The target was a winged helix-turn-helix transcriptional regulator from a Candidatus Bathyarchaeota archaeon: MMGKIGEIEPEELRLTEVFRALGEVKRFLIFKNLRVGPCYADELVELLGISRPALGKHMRVLIDAGLARLKYTIEDGKTKARLELTDISSKMATLVDEMVSGIIKDILSREKTLKAELVEAEIQYVSTKATLESLEKKHKEGSISEEEYVRLRTLYEGQLKRLSDKLTKLQHLITV

The starting design was a 73-residue minibinder: SEIYEDLAELLNYFYPTDDYGIELMFDLNSDDLDEEDLLKIVEKFVKALEEHDEDEEVAEAFKAFVKKFRSEN

The two are predicted to dock like this:
Amino acid sequence: MMGKIGEIEPEELRLTEVFRALGEVKRFLIFKNLRVGPCYADELVELLGISRPALGKHMRVLIDAGLARLKYTIEDGKTKARLELTDISSKMATLVDEMVSGIIKDILSREKTLKAELVEAEIQYVSTKATLESLEKKHKEGSISEEEYVRLRTLYEGQLKRLSDKLTKLQHLITV
Amino acid sequence: SEIYEDLAELLNYFYPTDDYGIELMFDLNSDDLDEEDLLKIVEKFVKALEEHDEDEEVAEAFKAFVKKFRSEN
């Protein structure tokens, strides 16, 4: 469907192409290794575990985005070709590091914290439910007064309600 | 050797955007290429350029490269 493209600047449009090029795991790995130095096709094939034609497609996407280029040199008396970062893209590599160390790390830390809270709440829910079952058994056996039974049942049912609400909230907060 | 140096210079000069460089890269990175194998690869590449009637300046430069090194044998 051809919709209206909003107000996007040419620089922003180019940025979307750069993000698309790096938004695939294999191409991100290529980019990451190019920061260490130029790479041969054979090194990248081995790194990624893909065919040479598939590598060629990934390389073309990176080259078309302006992130990489081929360079031909003399090595051991032979002409060799290596993929390397463009000069402009070296600055992008630094920005990627800052995003990972700051923004992405914070996102992952929050996810880890929320998942730990979910597990703890689940354990408390199961434990409280088991305690309530034990209380019902004591009531049937007549080993607890009616007054104390009602008090404790009310307490534990309130705890279960709070834990159920907490579990629902935590499950909503956690992304898949 | 001079053949490898001349080839690298031509490739760097003509393929800063890598329109055809990826195809050559896979052939050039073979471990056991001798000069004759190299010349055959370049000749095949020139043929492809001529068949598409594109990049005449490139095709002529690589043809001159092949002629130079075949005439020296």

Let's begin with the site. The binder's first helix lay against the target's strand residues Y72, I74 and T79. Its second helix covered a largely nonpolar patch around target A41, G56, M59 and I63, bordered by R52 and R60. Every structure and outcome here was computed by structure prediction, and no binding was measured.

## Design 1: S30Y

Binder loop residue S30, which only grazed target K80, became tyrosine. Predicted binding was reduced relative to the starting design, our first incumbent. The binder could not be placed with confidence, perhaps because the loop had little room for a ring.

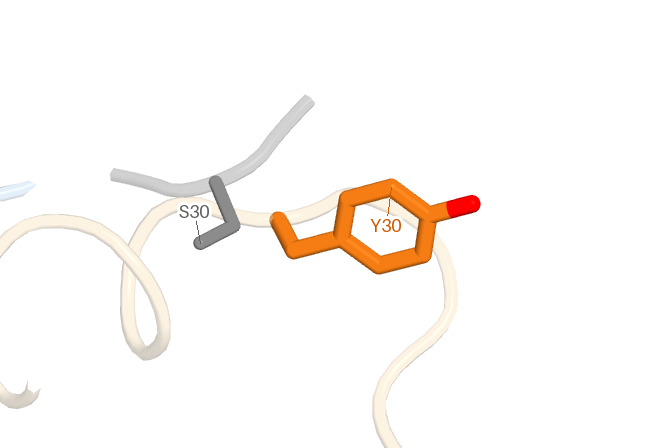
S30Y is shown with no target residue near enough to draw; in close-ups, old side chains are gray, new ones orange and target residues blue. Throughout, dashed lines are the polar contacts of just the one model drawn; only those that persist from model to model count as bonds in the text.

## Design 2: E2N and F26W

Binder E2 had no lasting contact, while F26, in the second helix, rested on target A41, R52 and G56. The pair was predicted to improve binding and became the incumbent. W26 kept target A41 and R52 and traded G56 for L55, although some packing loosened elsewhere. Since N2 made no steady contact either, the broader ring was the likelier cause, but it was not tested alone.

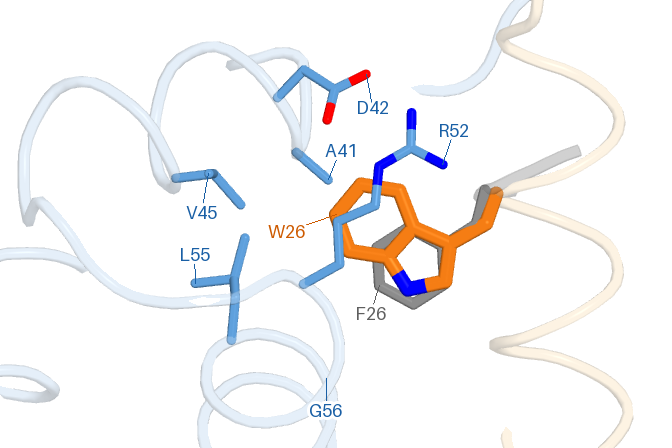
F26W is shown with target A41, D42, V45, R52, L55 and G56.

## Design 3: I22F

One turn earlier in that helix, I22 brushed target G56, M59, I63 and L70. With phenylalanine there, predicted binding was essentially unchanged, and the incumbent stayed. The ring packed against those residues and target R60, so fuller contact did not by itself make a better design.

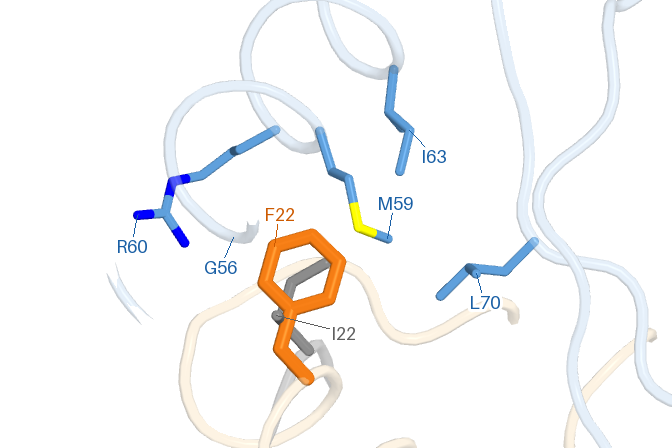
I22F is shown with target G56, M59, R60, I63 and L70.

## Design 4: L7Y and L28Y

Two binder leucines became tyrosines: L7, which skimmed target T79, and L28, which lightly met target Y72, T79 and K80. Predicted binding was sharply reduced. No reliable pose emerged, and either of the larger, more polar side chains may have fitted poorly against the strands.

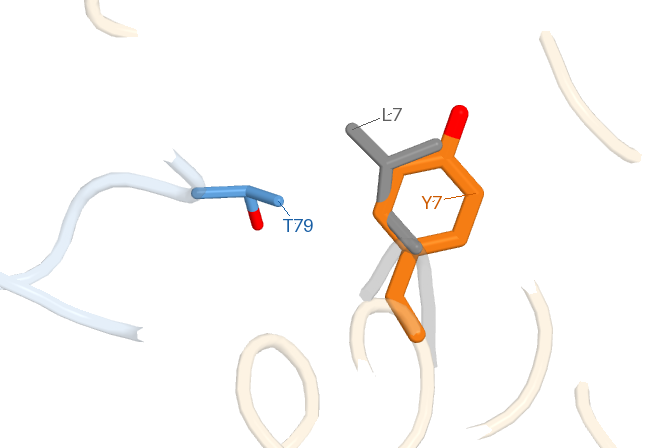
L7Y is shown beside target T79.

## Design 5: A8L and L11F

In the binder's first helix, A8 and L11 both leaned on target Y72. Enlarging them together was predicted to impair binding severely. The complex had no trustworthy arrangement, which suggested crowding where the helix met that tyrosine.

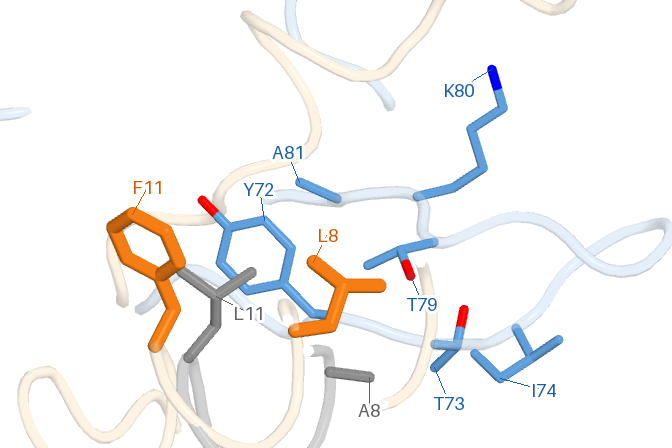
A8L and L11F are laid onto the earlier design's pose, with target Y72, T73, I74, T79, K80 and A81.

## Design 6: A8L and I22K

The same change beside target Y72 now came with a lysine replacing binder I22, which had loosely touched the patch around target M59. Predicted binding was again greatly reduced, and the binder's placement was uncertain. Bulk at position 8, a charge against nonpolar side chains, or both could have been responsible.

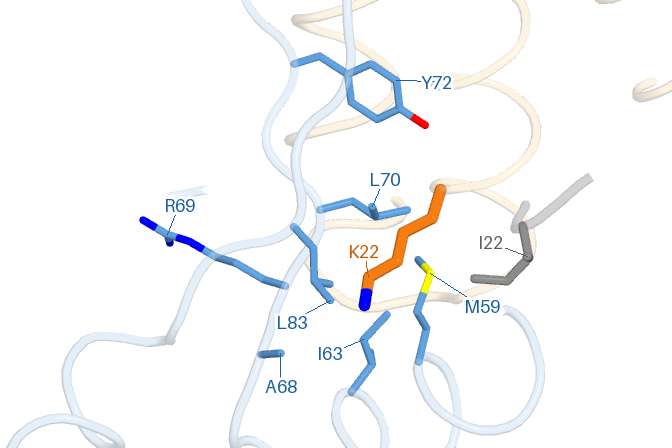
I22K is laid onto the earlier design's pose, with target residues including M59, I63, L70 and Y72.

## Design 7: Y15N and D18G

In the loop between the binder's first two helices, Y15 grazed target R69 and L70, and D18 grazed target R60. Predicted binding was greatly improved, and both changes joined the incumbent. N15 hydrogen-bonded to the backbone of target L70, while G18 stayed in faint contact with R60. A short amide suits an exposed strand edge, but glycine may also have relaxed the loop, so the credit could not be divided.

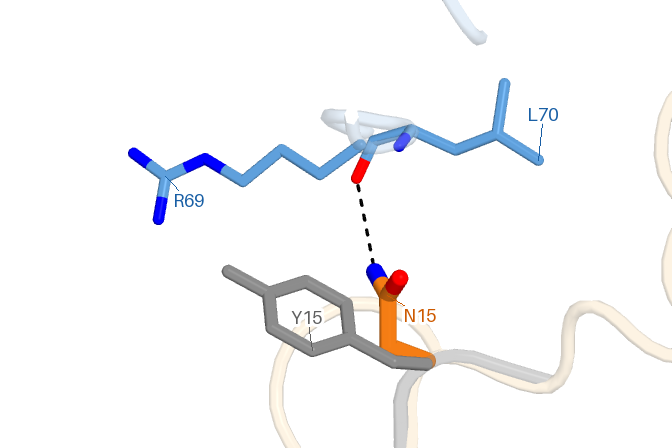
Y15N is shown with target R69 and L70.

## Design 8: L7F and L33N

Binder L7 lay just within reach of target T79, and loop residue L33 made a backbone hydrogen bond to target K78. The changes left predicted binding about the same and were not kept. F7 packed more fully on T79, and N33 preserved the bond, as one might expect of a main-chain interaction.

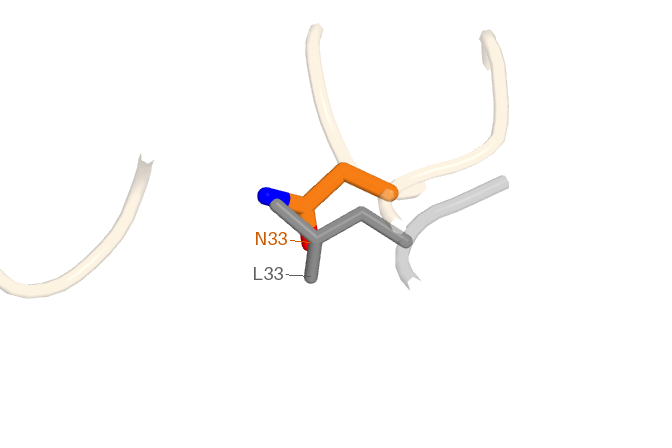
L33N is shown with no target residue close enough to draw.

## Design 9: N15I and N29W

Both binder asparagines hydrogen-bonded to the target's backbone, N15 at L70 and N29 at A81. Replacing them reduced predicted binding by a wide margin. Both bonds vanished, as did the one from binder Y4 to target T79. W29 spread over target Y40, A41, D42, K80 and A81 and hydrogen-bonded to D42, but this apparently could not make up for the losses.

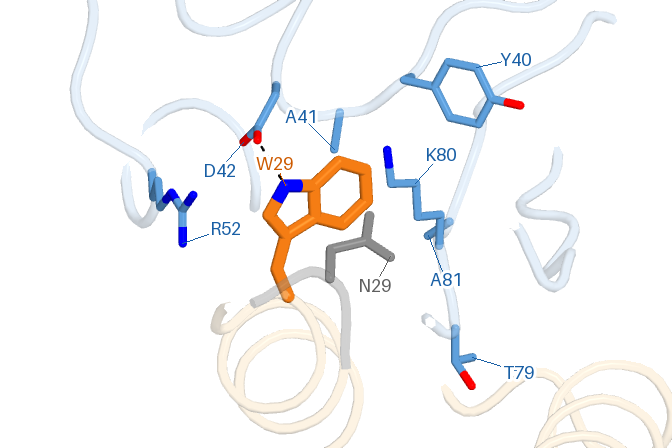
N29W is shown with target residues including Y40, A41, D42, K80 and A81.

## Design 10: I22L and N29E

Binder I22 sat loosely on the nonpolar patch, while N29 bonded to the backbone of target A81. This pair was predicted to impair binding. L22 packed against target G56 and R60. E29 formed a salt bridge with target K80, but lost the A81 bond and approached the negative target D42. The missing bond and the repulsion plausibly outweighed the bridge.

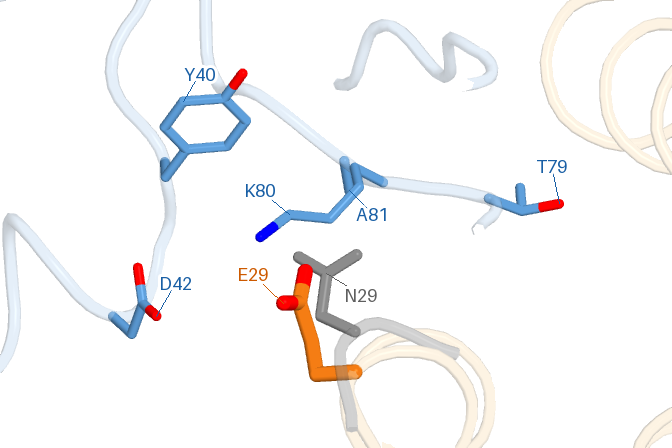
N29E is shown with target Y40, D42, T79, K80 and A81.

## Design 11: N12V and N29Y

Binder N12 packed against target Y72 and hydrogen-bonded to its backbone, much as N29 did with target A81. Predicted binding fell steeply, leaving no dependable pose. Valine's side chain cannot hydrogen-bond and tyrosine's is much longer than asparagine's, so both anchors were probably lost.

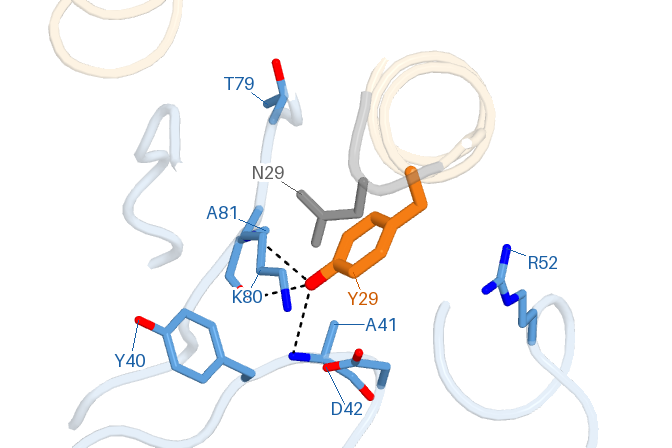
N29Y is shown with target residues including Y40, D42, K80 and A81.

## Design 12: A8I and W26H

Binder A8 rested on target Y72, and W26 covered target A41, D42, V45, R52 and L55. These changes were predicted to impair binding greatly. H26 hydrogen-bonded to R52 and packed only there. I8 reached target Y72, T73 and I74, while binder Y4 lost its bond to target T79. The smaller ring may have left too much surface uncovered, and isoleucine may have nudged the first helix aside.

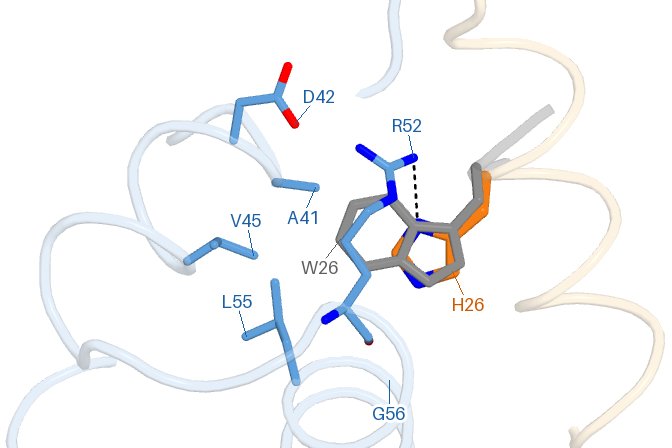
W26H is shown with target A41, D42, V45, R52, L55 and G56.

## Design 13: L7K and T17A

Binder L7 skimmed target T79, and loop residue T17 lay against target I63. A large reduction in predicted binding followed. K7 and A17 only brushed those partners, and binder Y4 and L33 lost their backbone bonds to the target. Alanine offered less surface for packing, and lysine may have been unwelcome near target K78 and K80.

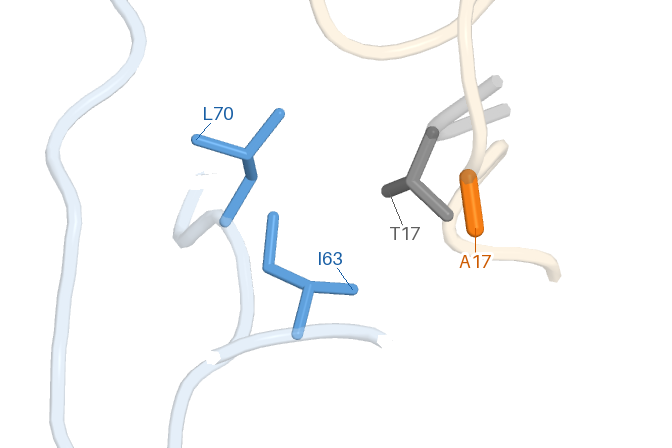
T17A is shown with target I63 and L70.

## Design 14: L11A

Binder L11, which pressed on target Y72, was trimmed to alanine. Predicted binding was improved, giving a new incumbent. A11 still met Y72, while binder L7 now packed on target T79, and binder I22 on target G56 and R60. The smaller side chain probably let the helices settle closer.

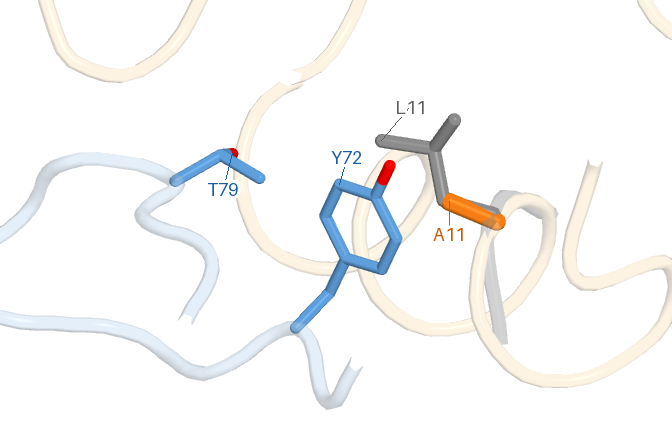
L11A is shown with target Y72 and T79.

## Design 15: E56P

E56, in the binder's fourth helix, had no consistent contact with the target. Proline left predicted binding effectively unchanged, so the incumbent stood. P56 found no partner either, consistent with a position outside the interface.

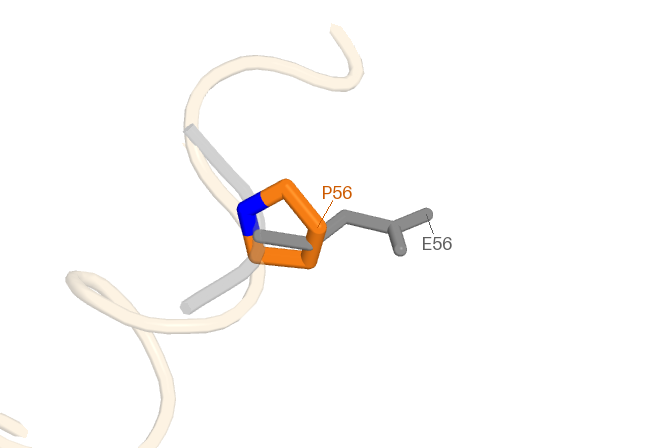
E56P is shown with no target residue within drawing range.

## The overall best

The best design carried E2N, L11A, Y15N, D18G and F26W, and its predicted binding was greatly improved over the start, with a confidently modelled interface: SNIYEDLAELANYFNPTGDYGIELMWDLNSDDLDEEDLLKIVEKFVKALEEHDEDEEVAEAFKAFVKKFRSEN

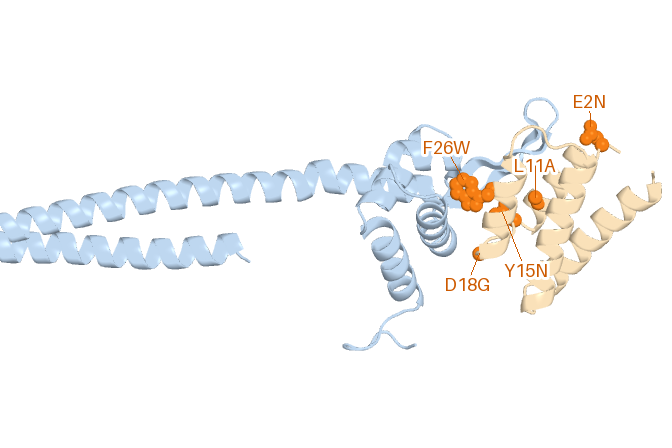
The final complex is shown with the target in pale blue, the binder in pale orange and the side chains that differ from the start as orange spheres.

So what did this target want? Along its strands, the predictions favored hydrogen bonds involving the backbone. Binder asparagines 12, 15 and 29 reached the main chain of target Y72, L70 and A81, supported by backbone bonds from binder Y4 and L33. Against the ring of target Y72, they favored small side chains, with alanine at binder positions 8 and 11.

On the target's helices, they favored a broad aromatic side chain at binder position 26, best supplied by tryptophan among those tried. Binder M25, never varied, packed alongside it, T17 met target I63, and position 22 accepted isoleucine or phenylalanine.

The predictions argued against bulk at binder positions 8, 11 and 30, lysine at 7 or 22, tyrosines at both 7 and 28, and trading the anchoring asparagines for extra packing or a salt bridge. Most of those warnings came from paired changes, so they apply more firmly to the combinations than to any single residue.